The target is a DUF6188 family protein from Rhodococcus fascians, or possibly one domain of it. Its site is a surface of beta strands and adjoining loops, with a hydrophobic patch beside a cluster of acidic side chains.

Target sequence: MTGPLRALISRSVTAVDVGCTLVLRTSGGYEILVESTLSASGSETDELEGSRYEHASNPLNFVGRVIEQARVSDDGALRLMFNDGTTLVAPADPDYEAWTISGPGGAMVVSMPGGGLAIWD

The starting design is a 65-residue minibinder: MLKKIKLSKGYTAIYDEDETPPFAQVETPSGELIDALFILQPDGTARVHFRKEGMRPETFLYEEV

Predicted starting complex, target first:
Amino acid sequence: MTGPLRALISRSVTAVDVGCTLVLRTSGGYEILVESTLSASGSETDELEGSRYEHASNPLNFVGRVIEQARVSDDGALRLMFNDGTTLVAPADPDYEAWTISGPGGAMVVSMPGGGLAIWD
Amino acid sequence: MLKKIKLSKGYTAIYDEDETPPFAQVETPSGELIDALFILQPDGTARVHFRKEGMRPETFLYEEV
């Protein structure tokens, strides 16, 4: 496990920016950029407050969640597991970079085309 | 082998084409040198990830010859 991935553990998500890419910002000054297609899974989202409509207007409501695990599978997918039992999975892309973790001091991990990693600790 | 190429927007990249991952130095139009990751995309553009806080990855056209 790389240093930037380890540093994400116990960080809370402080902001989510949904545009052309997904950006999660965390406590401690880290950013997780997802440029590929992603999936989120785990226990159901909060649907009791009409969250289906709210989910469509803010489909990745991660703010306040705490990252309990951060790892990269053998195929290059980034997998985050949160304290509420939900997960985020960003698969590698054969042709484009798929996700990036960046942080203080120039810490960075980039998912290269094909699923390999480029790492600055 | 080190290569030096011009990019769009007034940037210049210096990279080792044999290095994996393709680490580079990129010079901004103002002359700042930034460590970076230099990724050639299938469409012939370059995607550059800068090792500088707050600086998002950016896509460039090649202006070499």

Nothing here has been measured; all structures and effects on binding are a model's predictions.

In the starting complex, binder Leu37 lies on the patch formed by target Val110, Met112, Ala118 and Trp120, flanked by binder Phe23 and Ile39. The binder's Arg47 and His49 meet target Glu97, while its loop bearing Arg51, Glu53, Arg56 and Pro57 covers the rest of the site. Each variant is compared with the reference, the best design so far.

The predicted effect of L37A with R56F is binding comparable to the reference. On the binder's fourth strand, Ala37 keeps only target Trp120 among leucine's partners. In the loop, Phe56 gives up a salt bridge to target Glu31, escapes the like charge of Arg25, and rests against Val23 and Leu33. The binder also shifts, bringing its Pro21 and Pro22 to target Trp120. Gains may offset losses, and the reference is unchanged.

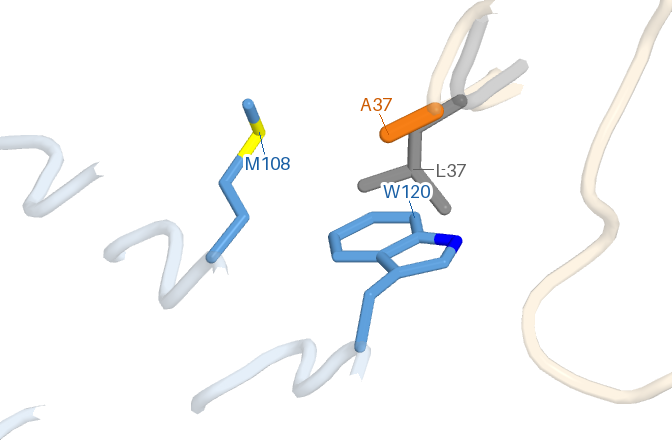
L37A near target Met108 and Trp120, with the old binder superposed on the new pose (old side chain gray, new orange, target blue). Here and below, any dashes link polar atoms that lie close in one sampled model; some don't hold up in repeat predictions, and the text doesn't count them.

For D35H with R47E, the computed consequence is much worse binding. The variant cannot be placed reliably, so its contacts are unknown. Binder Asp35 only grazes target Trp120 in the reference, but Arg47, on the fifth strand, forms salt bridges with target Glu35 and Glu97. Putting a negative charge beside those carboxylates is the likelier cause.

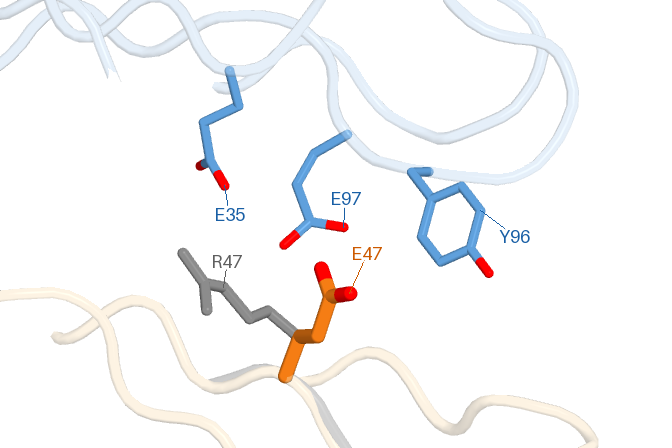
R47E, overlaid on the reference pose, with target Glu35, Tyr96 and Glu97.

With H49M and R51F, the predicted binding outlook is strongly negative, and no dependable complex emerges. Methionine cannot reproduce the hydrogen bond from binder His49 to target Glu97, nor phenylalanine the one from binder Arg51 to the backbone of target Gly106. Either loss could be responsible.

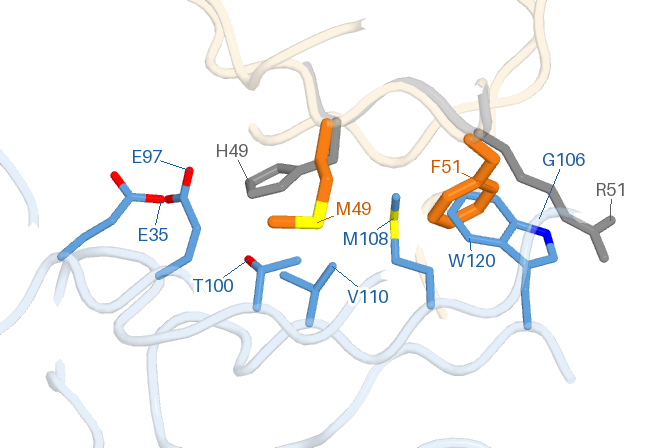
H49M and R51F, overlaid on the reference pose, near target Glu97, Gly106, Val110 and Trp120.

The variant carrying Q41Y and E53Y is predicted to bind more tightly than the reference. Where binder Gln41 simply rests against target Tyr96, Tyr41 also reaches Pro113 and hydrogen bonds to both the backbone and side chain of Glu97. In the binder's loop, Tyr53 keeps contact with target Pro104, adds Gly29 and Gly103, and trades a backbone hydrogen bond at Gly105 for one at Gly29. A broad ring tipped with a hydroxyl plausibly suits both places, although binder Pro42 loses touch with target Tyr96. Both substitutions are carried forward.

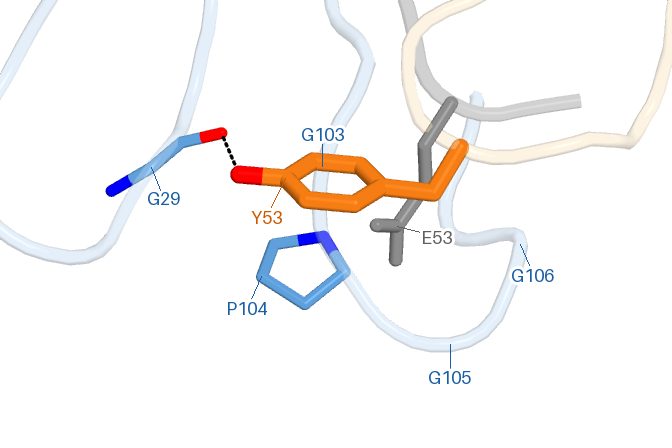
E53Y with target Gly29, Gly103, Pro104 and Gly105.

As a result of R56K and P57K, much of the predicted affinity is lost, along with any well-defined placement. In the current reference, binder Arg56 sits near the like charge of target Arg25, and binder Pro57 touches target Leu33. The lysines add positive charge and remove proline's restraint on the loop, either of which might be costly.

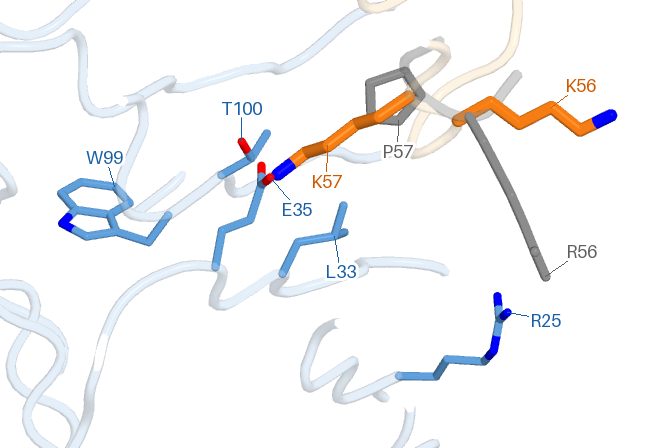
R56K and P57K, overlaid on the reference pose, near target Arg25, Leu33 and Glu35.

When the binder is modified through L37K and Y53N, its computed affinity falls. Lys37 reaches target Met108 and the Gly106 backbone and keeps Trp120, but leaves Val110, Met112 and Ala118. Asn53 holds none of tyrosine's contacts, and binder Arg51 loses its hydrogen bond to target Gly106. Both a charge on the hydrophobic patch and the missing ring may contribute.

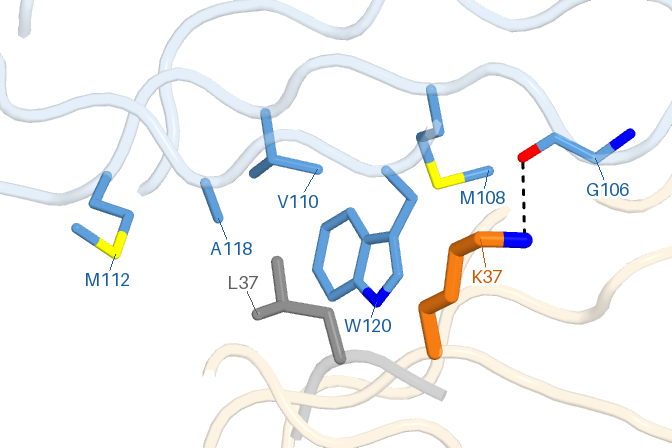
L37K among target Gly106, Met108, Val110, Met112, Ala118 and Trp120.

The modelled effect of F38Y with F50L is improved engagement of the target. Binder position 38, on the fourth strand, makes no lasting target contact before or after, and position 50, on the fifth, only brushes target Met108 in either form. The contacts do not explain the gain. This variant becomes the reference.

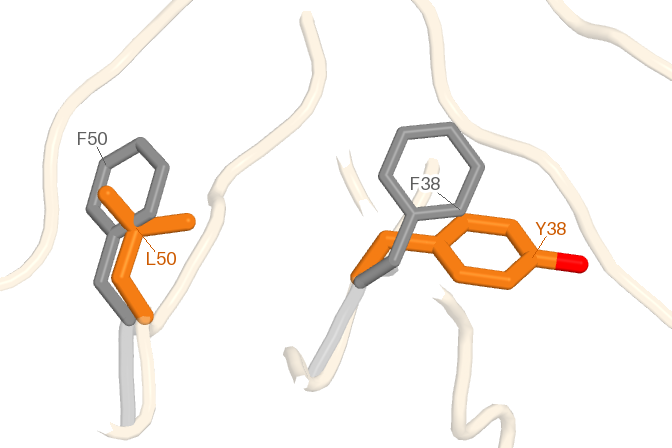
F38Y and F50L, with no target residue near enough to draw.

For A36L with I39Q, the predicted consequence is a steep decline in binding, with no trustworthy docked position. Binder Ala36 scarcely meets target Trp120, whereas Ile39 fits against target Glu97, Met112 and Pro113. Polar glutamine may suit that largely nonpolar spot poorly, though the added bulk of Leu36 could also interfere.

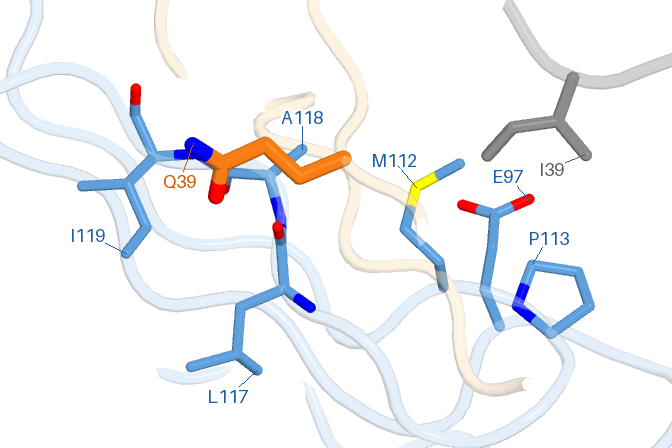
I39Q, overlaid on the reference pose, with target Glu97, Met112 and Pro113.

With F23L and Y41F, the computed outlook is far poorer than for the reference, and the binder's position is uncertain. On the third strand, Leu23 replaces a ring that lies against target Ala118 and Trp120. Phe41 keeps its ring but lacks the hydroxyl for hydrogen bonding to target Glu97. The two costs cannot be separated.

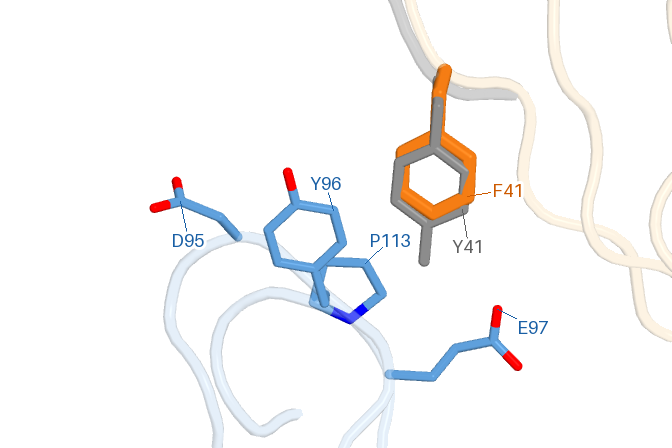
Y41F, overlaid on the reference pose, with target Tyr96, Glu97 and Pro113.

The variant carrying F23K and R56N is expected to bind more loosely. Lys23 still touches target Trp120 but no longer Ala118. In this reference, binder Arg56 contacts target Val23 and pairs with Glu31, whereas the shorter, neutral Asn56 hardly reaches Glu31. Relief from the charge of target Arg25 apparently does not repay these losses.

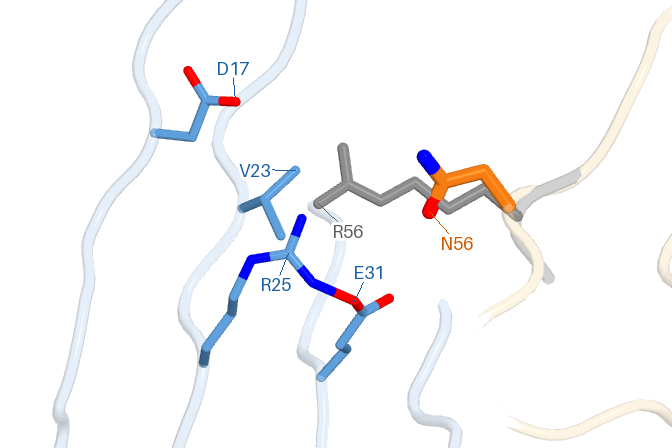
R56N with target Val23, Arg25 and Glu31.

As a result of A13V and L37F, predicted affinity is gained by a large margin. Binder position 13, on the second strand, has no stable contact with the target in either form. Phe37 retains target Val110, Ala118 and Trp120, gives up Met112, and adds Met108 and Ile119. Broader coverage of the hydrophobic patch is a plausible explanation, though valine's preference for strands could help too. Both substitutions enter the reference.

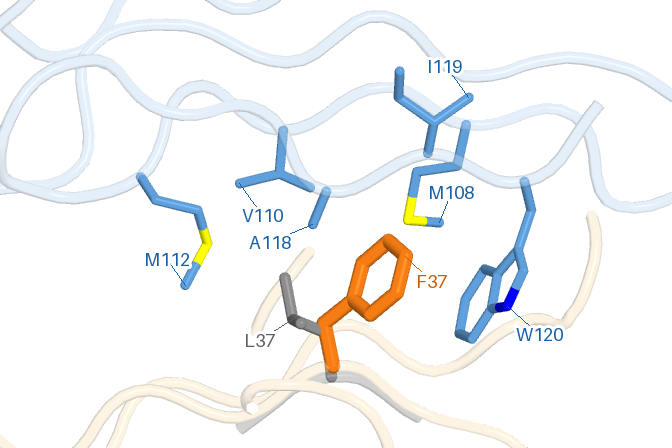
L37F among target Met108, Val110, Met112, Ala118, Ile119 and Trp120.

When the binder is modified through F37L and R51K, its modelled affinity falls sharply. Lys51 preserves arginine's contacts with target Gly106 and Trp120, including the backbone hydrogen bond. Leu37, however, loses target Met108 and Ile119, and binder Arg56 parts from target Leu33. The contacts point toward position 37 without clearing the lysine.

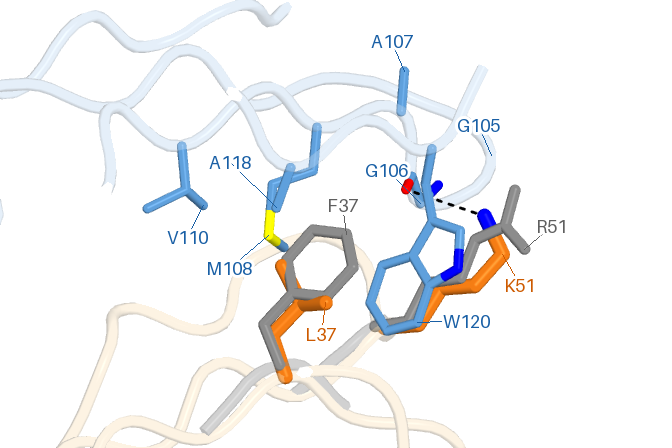
F37L and R51K near target Gly106, Met108, Val110 and Trp120.

The predicted effect of F37L with Y53G is greatly reduced engagement. The same contacts disappear at binder positions 37 and 56, and Gly53 has no side chain to reach target Gly29, Gly103 or Pro104. Both variants that restore Leu37 fare badly while keeping Val13, which supports a role for Phe37, although neither isolates it.

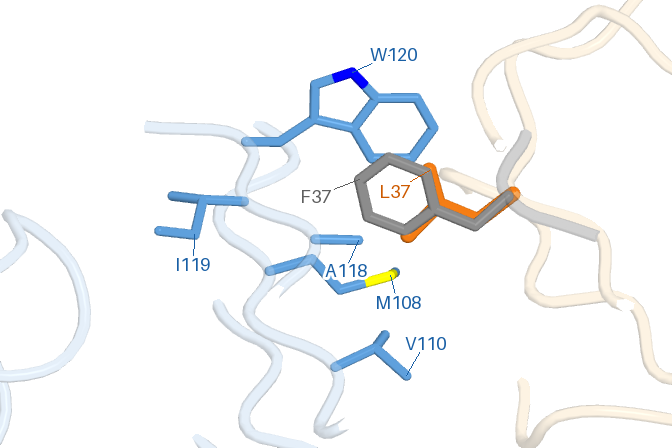
F37L with target Met108, Val110, Ala118, Ile119 and Trp120.

For K3R with E58Q, binding is predicted to hold about level. These positions, on the binder's first and sixth strands, make no persistent target contact before or after, which is consistent with so little change. The reference stands.

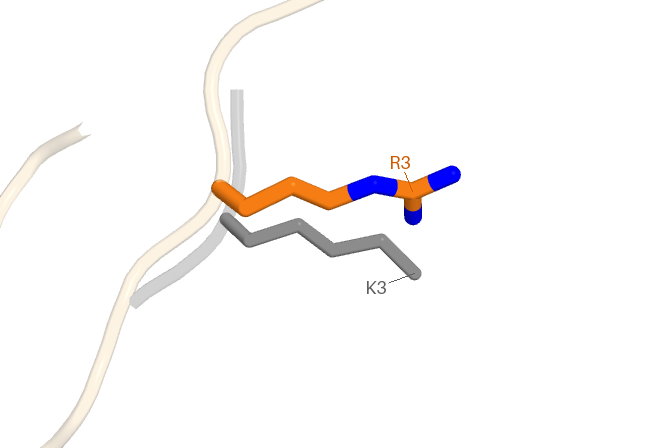
K3R, with no target residue within drawing range.

With S30D and E58Q, the computed binding outlook is neutral. Binder position 30 lies in a loop, and neither serine nor aspartate there engages the target steadily. Position 58 again stays out of the interface, and neither substitution is kept.

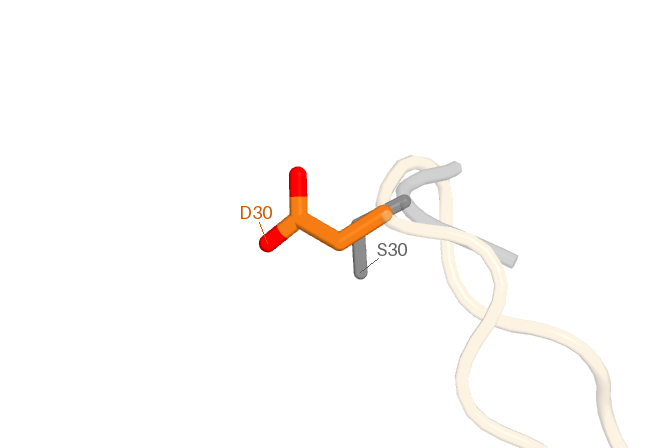
S30D, with no target residue close enough to show.

The variant carrying Y41F and R47L is predicted to bind far more loosely, and it finds no convincing position on the target. Phe41 cannot make tyrosine's hydrogen bonds to target Glu97, and Leu47 cannot make arginine's salt bridges to Glu35 and Glu97. This acidic region seems to need polar partners, although neither binder position is ever changed alone.

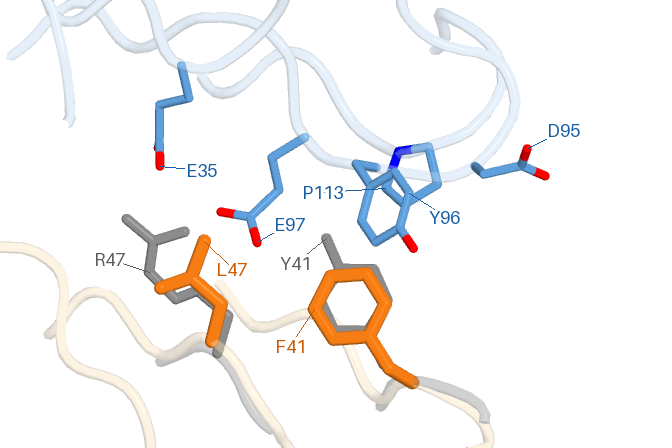
Y41F and R47L, overlaid on the reference pose, with target Glu35, Tyr96, Glu97 and Pro113.

The best design overall combines A13V, L37F, F38Y, Q41Y, F50L and E53Y. It is predicted to bind far better than the starting design, and its interface is modelled with confidence.

Final sequence: MLKKIKLSKGYTVIYDEDETPPFAQVETPSGELIDAFYILYPDGTARVHLRKYGMRPETFLYEEV

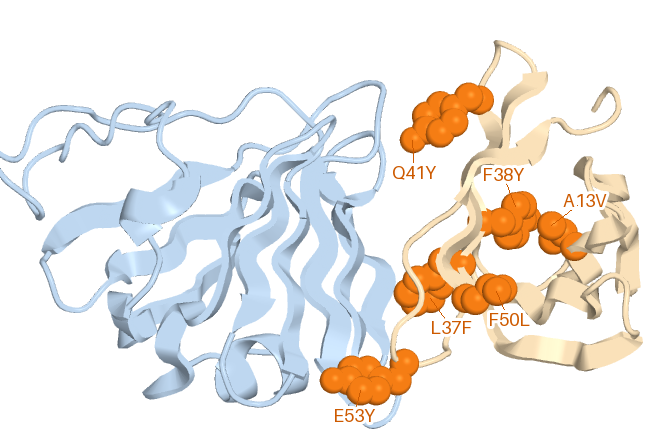
The whole final complex, with the target pale blue, the binder pale orange and side chains changed from the start as orange spheres.

The predictions favor a binder that covers this target's hydrophobic patch broadly and supplies polar partners around it. On the patch, that means an aromatic ring at binder position 37 against target Met108, Val110, Ala118, Ile119 and Trp120, supported by binder Phe23 and a nonpolar Ile39. Around target Glu35 and Glu97, they favor a positive charge at binder position 47 and hydrogen bond donors such as Tyr41 and His49. In the binder's loop, they favor Tyr53 against the target's glycines and Pro104, Arg51 at the backbone of target Gly106, Arg56 near target Glu31, and Pro57 on target Leu33. Binder Val13, Tyr38 and Leu50 accompany gains without an evident role at the interface.

Because every substitution comes paired with another, these assignments remain inferences. The changes to avoid, on these predictions, are those that put charged or polar side chains on the hydrophobic patch, face the target's glutamates with acidic or purely nonpolar groups, or remove the rings at binder positions 23, 37 and 53.